Changes to a nanobody at one face of a carboxypeptidase family protein

The target is a carboxypeptidase family protein from Alphaproteobacteria, and the sequence below may be only one domain of it. The binder is a nanobody, a single antibody domain that meets its target mainly through three loops, CDR1 to CDR3. All structures and outcomes here are computed by a prediction model, and no experiment has tested them.

Target sequence: MIRPALVLLLLGLSAGITQAQSPSATISGELSYPSDHIPQDLRICAISLLTREGICTSRKTRRGRVTRYELKVPPGSYHVHATTAEWDGPPAYYSEFVTCGLDIKCPSHKPIAVTVKAGERRDGVHPGDWYAN
Starting nanobody sequence: EVQLVESGGGLVQAGGSLRLSCVASGINFNLDFMAWYRQPPGNERDWVATIEGDDTRYADSVKGRFTVSRDNAKNTLYLQMNSLEPEDTATYYCWDMVTHIWGQGTLVTVSS

This is the structural model for those sequences.
């Protein structure tokens, strides 16, 4: 039944199912910018270390004094960064500089790989290293 | 194992143009997340331009004069540099935003 009613023969494998091969994962965190505001055009991207594809959002939510983002991504490993047209500099990554505390004594700006499994919600990914060269 | 090799640098008079190339090897995917940096003599490396899919961004000092592009079929990133000024003198590096690997650099010298 479903075979004839589906489908989708037509479609090769692009058919139908919004192409979700596995349950997505969620990466989220807080946003920052070296100013008294978060730029409206700030864009956050998770870039797959395997496929080199980026999944990006400019959607932001504010809870009190904190502005946040959320990205739904396939299971995998990612570097996460933020960009804005207001910034005259490189993208801001979630990096060792961030996890060290954004302090002059922190020695490294190396991006941190964020690995997520199907269905996982990974918070605390803050693309806030505006201080790399 | 990504490797990046820049070329196209050289000596050019102010107001001139150059096109830099960065050939990537070890990548069988597109070059949708790449950047150009430059290091002026005796100075730190400065960001020049970023390409993110169809979105491009440029340092204020080069906006309107430089254009980043790529040809994924050739695994090559380009930087078209027009209206060159002496302060554009630098070693230019391509950078892979995915692996954070740098190229070896190509020297651009802009004379008055």
């Amino acid at each position: 039944m479903i075979r004839p009613a589906l489908v989708l023969l037509l479609l090769g494998l692009s058919a139908g199912i919004t192409q979700a091969q596995s349950p997505s994962a969620t990466i989220s965190g807080e946003l920052s910018y070296p100013s008294d505001h978060i730029p409206q055009d700030l864009r956050i991207c998770a870039i797959s270390l395997l496929t080199r594809e980026g999944i990006c959002t400019s959607r932001k939510t504010r809870r009190g004094r904190v502005t946040r983002y959320e990205l739904k991504v396939p299971p995998g490993s990612y570097h996460v960064h933020a960009t804005t047209a207001e910034w005259d500099g490189p993208p801001a990554y979630y990096s060792e500089f961030v996890t060290c505390g954004l302090d002059i004594k922190c020695p490294s700006h190396k991006p941190i790989a964020v690995t997520v499994k199907a269905g996982e919600r990974r918070d605390g990914v803050h693309p806030g290293d505006w201080y790399a060269n | 194992e990504v490797q990046l090799v820049e070329s196209g640098g050289g000596l050019v008079q102010a107001g001139g143009s150059l096109r830099l190339s960065c050939v990537a090897s070890g990548i069988n995917f597109n070059l949708d997340f790449m950047a150009w940096y430059r290091q002026p003599p005796g100075n730190e490396r400065d960001w020049v331009a970023t390409i993110e899919g169809d979105d491009t961004r440029y340092a204020d000092s080069v906006k309107g004069r430089f254009t980043v592009s790529r040809d994924n079929a050739k695994n090559t990133l380009y930087l078209q540099m027009n209206s060159l000024e002496p302060e554009d003198t630098a070693t230019y590096y391509c950078w892979d935003m995915v692996t954070h690997i740098w190229g070896q650099g190509t020297l651009v010298t802009v004379s008055s």

Residues are numbered sequentially along each chain as shown. The target site combines strands, which include R43, I47, R52, G54, H79, H81 and T83, with loops that include L49, T84, W87 to P90, Y93 and P111. It offers positive charge at R43 and R52, negative charge at D88, and nonpolar or aromatic surface at I47, the prolines and Y93.

In the starting model, CDR1 places I27 against R52 and F33 against I47 and G54. In CDR2, E52 hydrogen-bonds to H81, D55 forms a salt bridge with R43, and the R57 side chain reaches the backbone of T84, W87 and G89. In CDR3, D96 forms a salt bridge with R52, W95 packs on Y93, V98 on L49 and R52, and H100 on P111. Framework residue W47 covers D88, G89 and P90, while D60 makes a backbone hydrogen bond to D88 despite their like charges. This design is the first incumbent; each trial is compared with the incumbent of its moment.

Trial 1. The changes are F29→N in CDR1 and M97→W in CDR3. The pair is inferior by the score, and the incumbent stays. F29 lightly touches target R52, and N29 has no steady contact. W97 gains packing on H81 and P91, where M97 has only slight contacts, and F33 also reaches H81. Against this, D60 loses its packing on D88 and its backbone hydrogen bond there. One plausible reason is that small, polar asparagine gives up the aromatic contact with R52, but the pair does not separate the two effects.

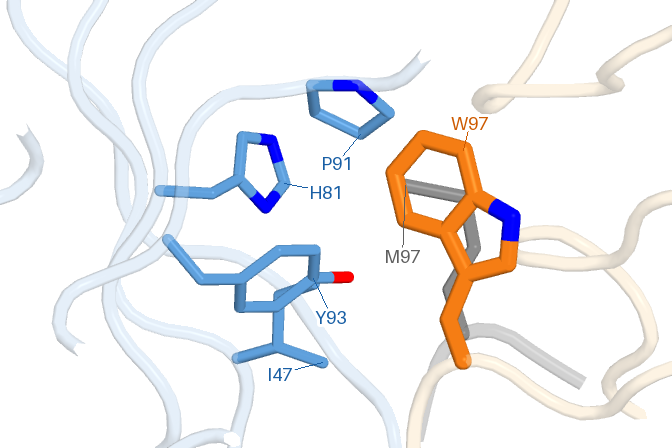
Close-up of M97→W near target residues I47, H81, P91 and Y93, with the old side chain gray, the new one orange and the target blue. Throughout, dashed lines are the polar contacts of just the one model drawn; the description keeps to bonds found in a majority of the models.

Trial 2. E52→H in CDR2 is combined with M97→V in CDR3. This variant is predicted to bind far worse than the incumbent, which is retained. E52 hydrogen-bonds to target H81, and M97 lies lightly against H79, H81, P91 and Y93. The model finds no dependable placement for the variant, so its new contacts cannot be read. Losing the negative charge of E52 in a region containing R43 and H81 may contribute, though the change at M97 could matter as well.

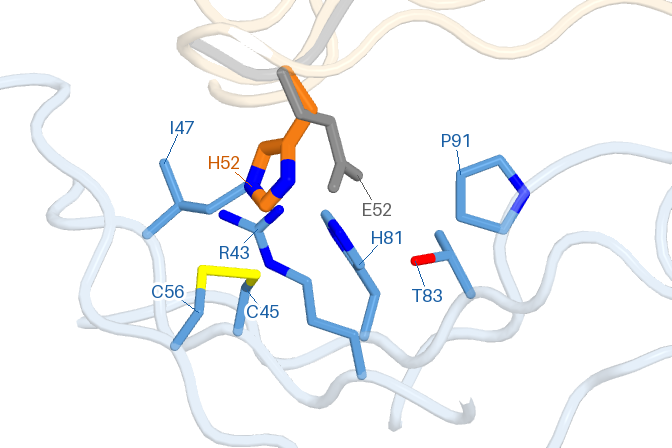
Close-up of E52→H, laid onto the earlier design's pose, with target residues including R43, H81 and T83.

Trial 3. Two CDR3 changes, D96→N and T99→I, are made together. They are expected to hurt badly, and neither is carried forward. D96 forms a salt bridge with target R52, which T99 also touches lightly. The variant has no reliable pose. Asparagine is similar in size to aspartate but uncharged, so loss of the charge pairing with R52 is a likely factor; the part played by T99→I is unknown.

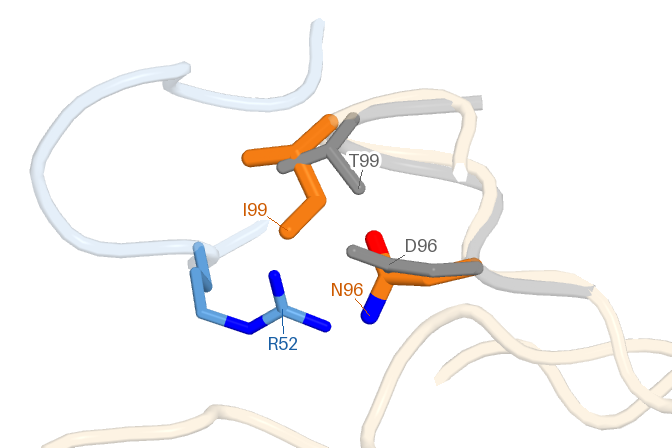
Close-up of D96→N and T99→I, laid onto the earlier design's pose, with target residue R52.

Trial 4. D96→L and H100→F, both in CDR3, are tried on the same incumbent. The result ranks far lower, so the starting design remains in place. The changes replace the residue paired with target R52 and the one packed on P111. Again the model cannot place the binder with confidence. Leucine cannot supply the negative charge that R52 meets in the incumbent, which may explain some of the loss, but the effect of H100→F cannot be separated from it.

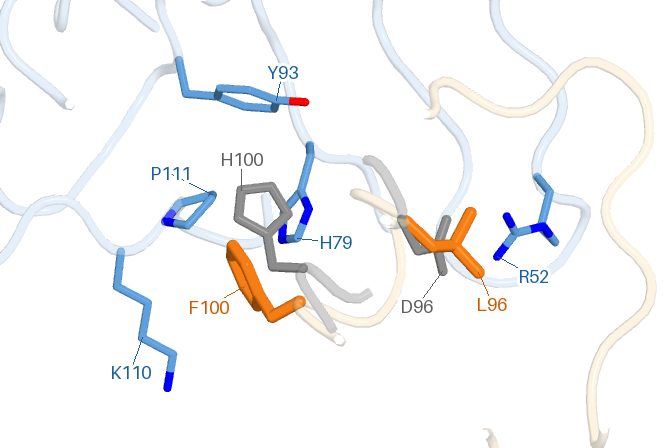
Close-up of D96→L and H100→F, laid onto the earlier design's pose, with target residues R52, H79, Y93, K110 and P111.

Trial 5. M97→I and H100→L are introduced together in CDR3. By the score the double variant is far inferior, and both changes are dropped. In the incumbent, M97 makes light contacts with target H79, H81, P91 and Y93, while H100 packs on P111. No trustworthy interface emerges for the variant. The contacts therefore do not explain the result or show which change is responsible.

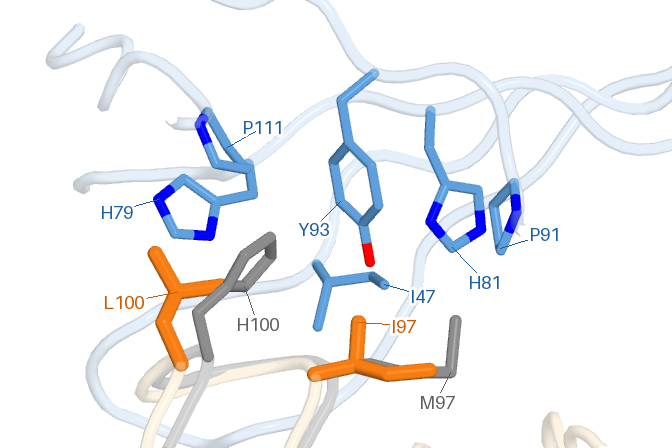
Close-up of M97→I and H100→L, with target residues including H79, H81, Y93 and P111.

Trial 6. F33→Y in CDR1 is paired with R57→K in CDR2. The pair is predicted to bind better, and both changes enter the incumbent. Y33 keeps the packing on target I47 and G54 and adds a side-chain hydrogen bond to the backbone of G54. K57 retains the side-chain hydrogen bonds to the backbone of T84, W87 and G89, while its packing moves from T83 to A85. A reasonable inference is that tyrosine adds a polar contact without giving up its aromatic ring, although the trial does not isolate its share of the gain.

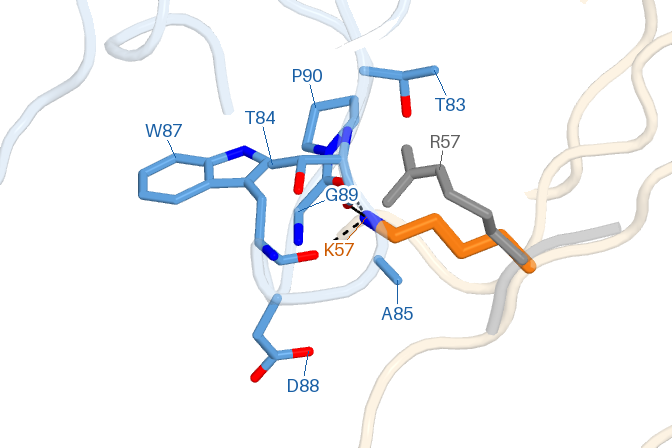
Close-up of R57→K, with target residues including T83, T84, A85, W87 and G89.

Trial 7. H100→L in CDR3 is made alone. It ranks far higher than the incumbent and is carried forward. H100 packs on target P111 only, whereas L100 packs on H79, K110 and P111. M97 also gains a backbone hydrogen bond to H79. The nonpolar leucine probably suits the proline better than the more polar histidine does. The same change accompanies M97→I in the failed trial 5, which casts suspicion on that partner, but positions 33 and 57 also differ between the two backgrounds.

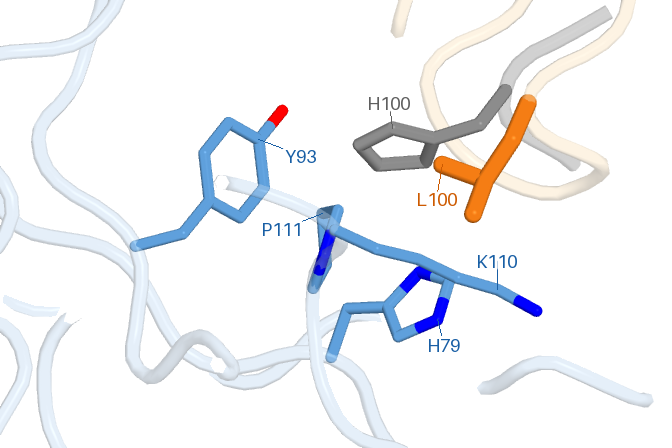
Close-up of H100→L, with target residues H79, Y93, K110 and P111.

Trial 8. The changes are N30→Y in CDR1 and T99→Q in CDR3. They are expected to hurt severely, and the incumbent is unchanged. N30 makes a backbone hydrogen bond to target R52, and T99 has a slight contact with the same residue. The variant's pose is too uncertain to interpret. Both new side chains are larger, so crowding around R52 is possible, but neither change is tested separately.

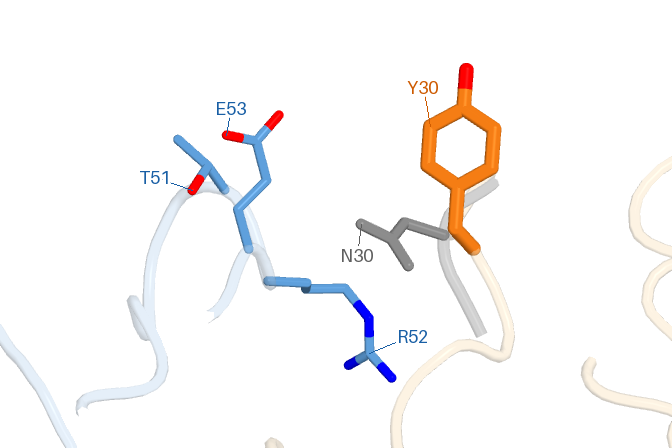
Close-up of N30→Y, with target residues T51, R52 and E53.

Trial 9. T50→I is a single change in CDR2. It is predicted to bind worse, so T50 is kept. Isoleucine does what its nonpolar side chain suggests: it packs on target P91, which T50 only grazes. E52 also gains a hydrogen bond to T83. Elsewhere, Y33 loses its hydrogen bond to the G54 backbone, M97 loses its backbone hydrogen bond to H79, and L100 no longer packs on K110. The larger side chain may shift the binder slightly, so that the local gain costs contacts at other points.

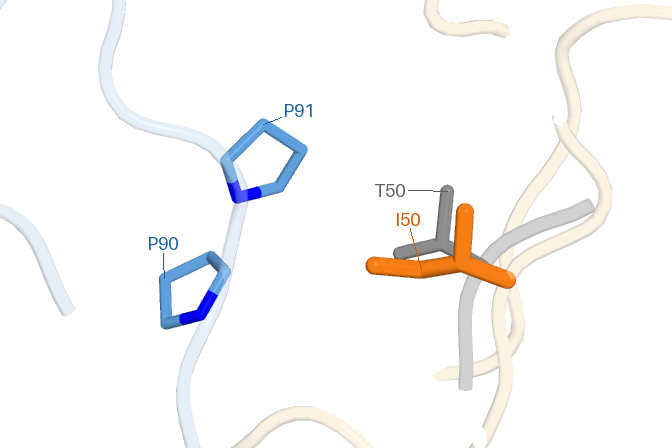
Close-up of T50→I, with target residues P90 and P91.

Trial 10. N30→D and Y33→L are combined in CDR1. The variant ranks far lower, and the incumbent is retained. N30 makes a backbone hydrogen bond to target R52. Y33 packs on I47, E53 and G54, and its side chain hydrogen-bonds to the G54 backbone. The variant yields no pose firm enough to compare. Leucine is nonpolar but has neither the ring nor the hydroxyl of tyrosine, which may account for part of the loss; N30→D remains a second possible cause.

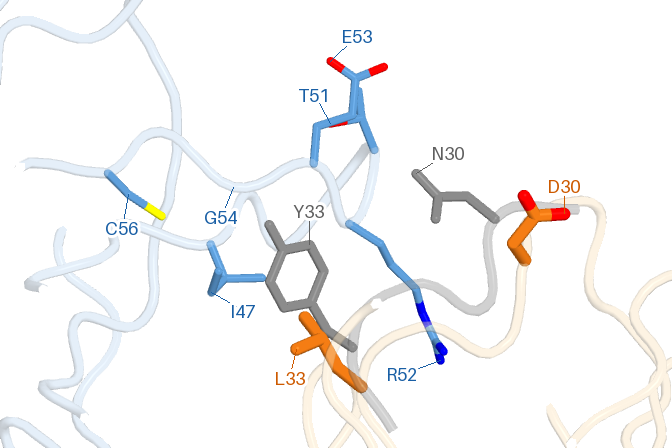
Close-up of N30→D and Y33→L, with target residues including I47, R52, E53 and G54.

Trial 11. CDR2 receives E52→D and K57→N. By the score this pair is far inferior, and E52 and K57 stay. E52 forms a salt bridge with target R43 and contacts H81, while K57 packs on A85 and hydrogen-bonds to the backbone of W87 and G89. In the variant, D52 keeps the salt bridge with R43 but otherwise contacts target T57 and S58, and N57 only brushes S58. CDR2 thus meets a different patch. Both new side chains are shorter, which may leave the original contacts out of reach.

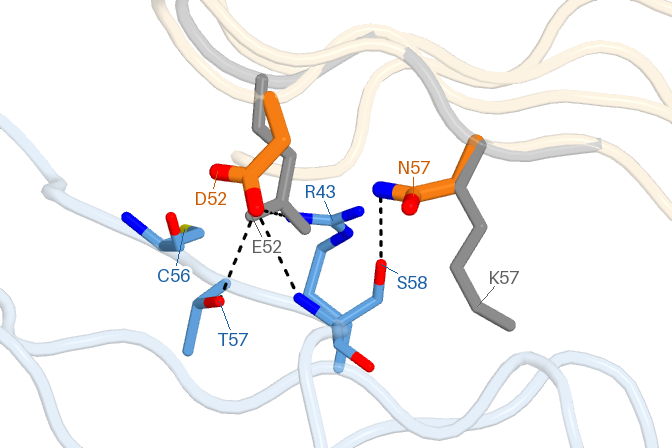
Close-up of E52→D and K57→N, with the old binder laid onto the new pose and target residues R43, C56, T57 and S58.

Trial 12. D55→Q is made alone in CDR2. It ranks level with the incumbent, which is kept. D55 forms a salt bridge with target R43, and Q55 replaces it with a hydrogen bond to the same residue. A polar side chain able to hydrogen-bond may be enough here, perhaps because E52 also supplies negative charge to R43.

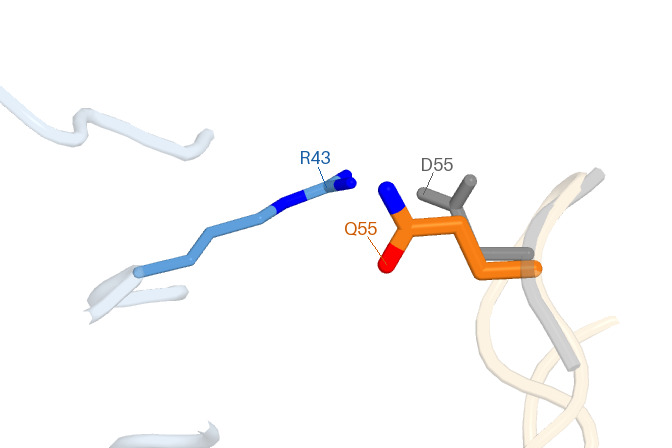
Close-up of D55→Q, with target residue R43.

Trial 13. L100→Y is a single change in CDR3. It is predicted to bind far worse, and L100 remains. Y100 still packs on target K110 and P111 but loses H79. The M97 backbone hydrogen bond to H79 also disappears, as does the hydrogen bond from framework residue E44 to N133. Tyrosine's greater bulk is a likely reason: it holds the proline but seems to disturb the surrounding fit.

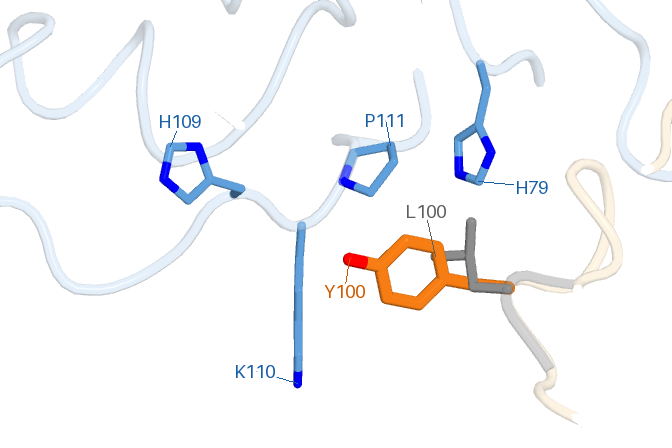
Close-up of L100→Y, with target residues H79, H109, K110 and P111.

Trial 14. D96→I is tested without a partner in CDR3. The change is expected to hurt greatly, and D96 is kept. The incumbent's salt bridge with target R52 has no counterpart in isoleucine, and the model gives no dependable pose. Since this is a single change, the predicted loss belongs to position 96 itself. It is consistent with a need for negative charge opposite R52.

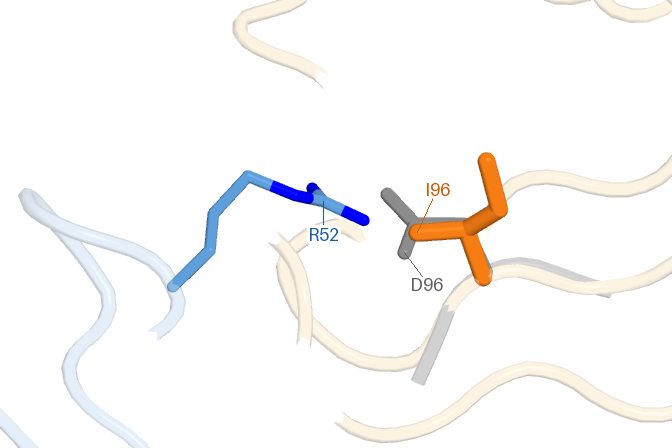
Close-up of D96→I, laid onto the earlier design's pose, with target residue R52.

Trial 15. Y58→Q and A59→L are made together at the end of CDR2. The pair is superior by the score, and both changes are carried forward. The contacts offer little explanation. Neither Y58 nor Q58 steadily touches the target, and both A59 and L59 have only a slight contact with D88. Elsewhere, W47 gains a backbone-to-backbone hydrogen bond with N133, while K57 loses its hydrogen bond to the G89 backbone. The source of the gain remains unclear.

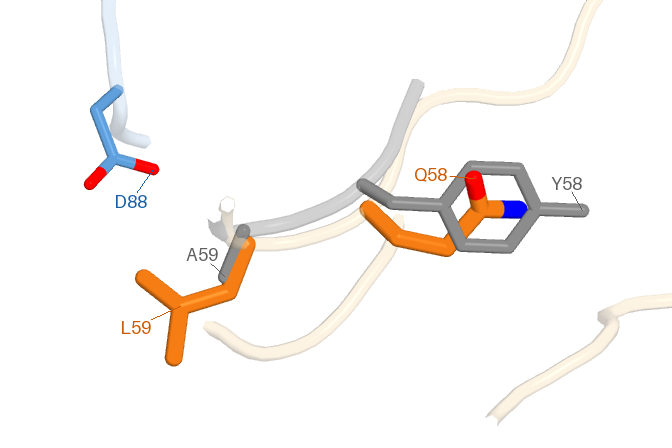
Close-up of Y58→Q and A59→L, with target residue D88.

Trial 16. Y33→S in CDR1 is combined with M97→N in CDR3. This variant ranks lower than the incumbent, so Y33 and M97 stay. S33 only grazes target I47, where Y33 packs on both I47 and G54. N97 keeps the backbone hydrogen bond to H79, adds another hydrogen bond to that residue and packs on Y93, while W95 gains packing on P111. However, F29 loses its packing on R52, and E52 loses its salt bridge with R43. Serine is probably too small to replace the tyrosine ring, though the pair does not prove that this decides the outcome.

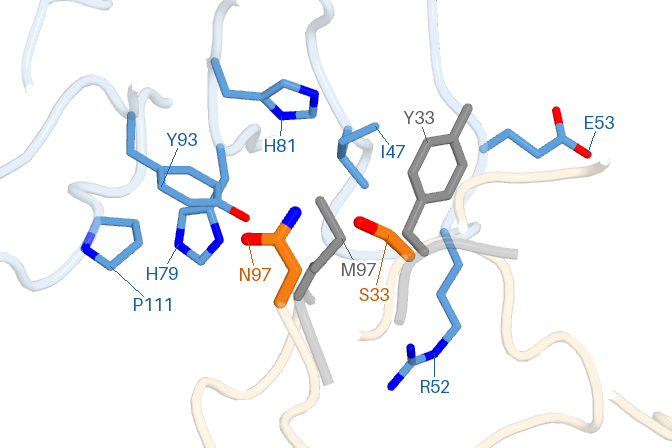
Close-up of Y33→S and M97→N, with target residues including I47, G54's neighbor E53, H79, Y93 and P111.

The best design overall is the incumbent after trial 15. It carries F33→Y, R57→K, H100→L, Y58→Q and A59→L, and it ranks far higher than the starting design.

Final nanobody sequence: EVQLVESGGGLVQAGGSLRLSCVASGINFNLDYMAWYRQPPGNERDWVATIEGDDTKQLDSVKGRFTVSRDNAKNTLYLQMNSLEPEDTATYYCWDMVTLIWGQGTLVTVSS

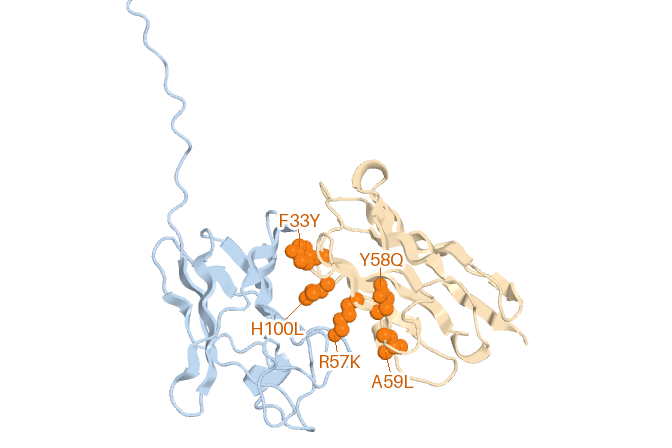
The whole final complex, with the target pale blue, the binder pale orange and the side chains that differ from the start shown as orange spheres.

Taken together, the predictions favor a binder that matches the target's charges and fits its nonpolar surface closely. The clearest requirement is a negative charge at binder position 96, opposite target R52: asparagine, leucine and isoleucine all fare far worse there, and isoleucine does so alone. At position 52, glutamate serves R43 and H81. Histidine and the shorter aspartate both do badly, although each comes with a second change. Position 55 is more tolerant, since aspartate and glutamine rank alike beside R43.

Position 100 favors a compact nonpolar side chain against H79, K110 and P111. Leucine is much better than histidine and tyrosine in single changes, while phenylalanine is tested only with the loss of D96. Position 33 appears to favor an aromatic ring over I47 and G54, with tyrosine's hydroxyl a possible bonus; leucine and serine appear only in losing pairs. At position 57, a long, positively charged side chain can reach the backbone of the T84 to G89 loop, and asparagine appears too short.

Position 50 favors threonine over isoleucine, a reminder that added packing on one proline can cost contacts elsewhere. Methionine at 97 is best left alone on present evidence, as every replacement belongs to a losing pair, but none is tested singly. The gain from Q58 and L59 is useful but unexplained. The like charges of D60 and D88 remain untested. For this target, the predictions advise against removing the acids that face its arginines, shortening the side chains that reach into its loops, or adding bulk where the fit is already close.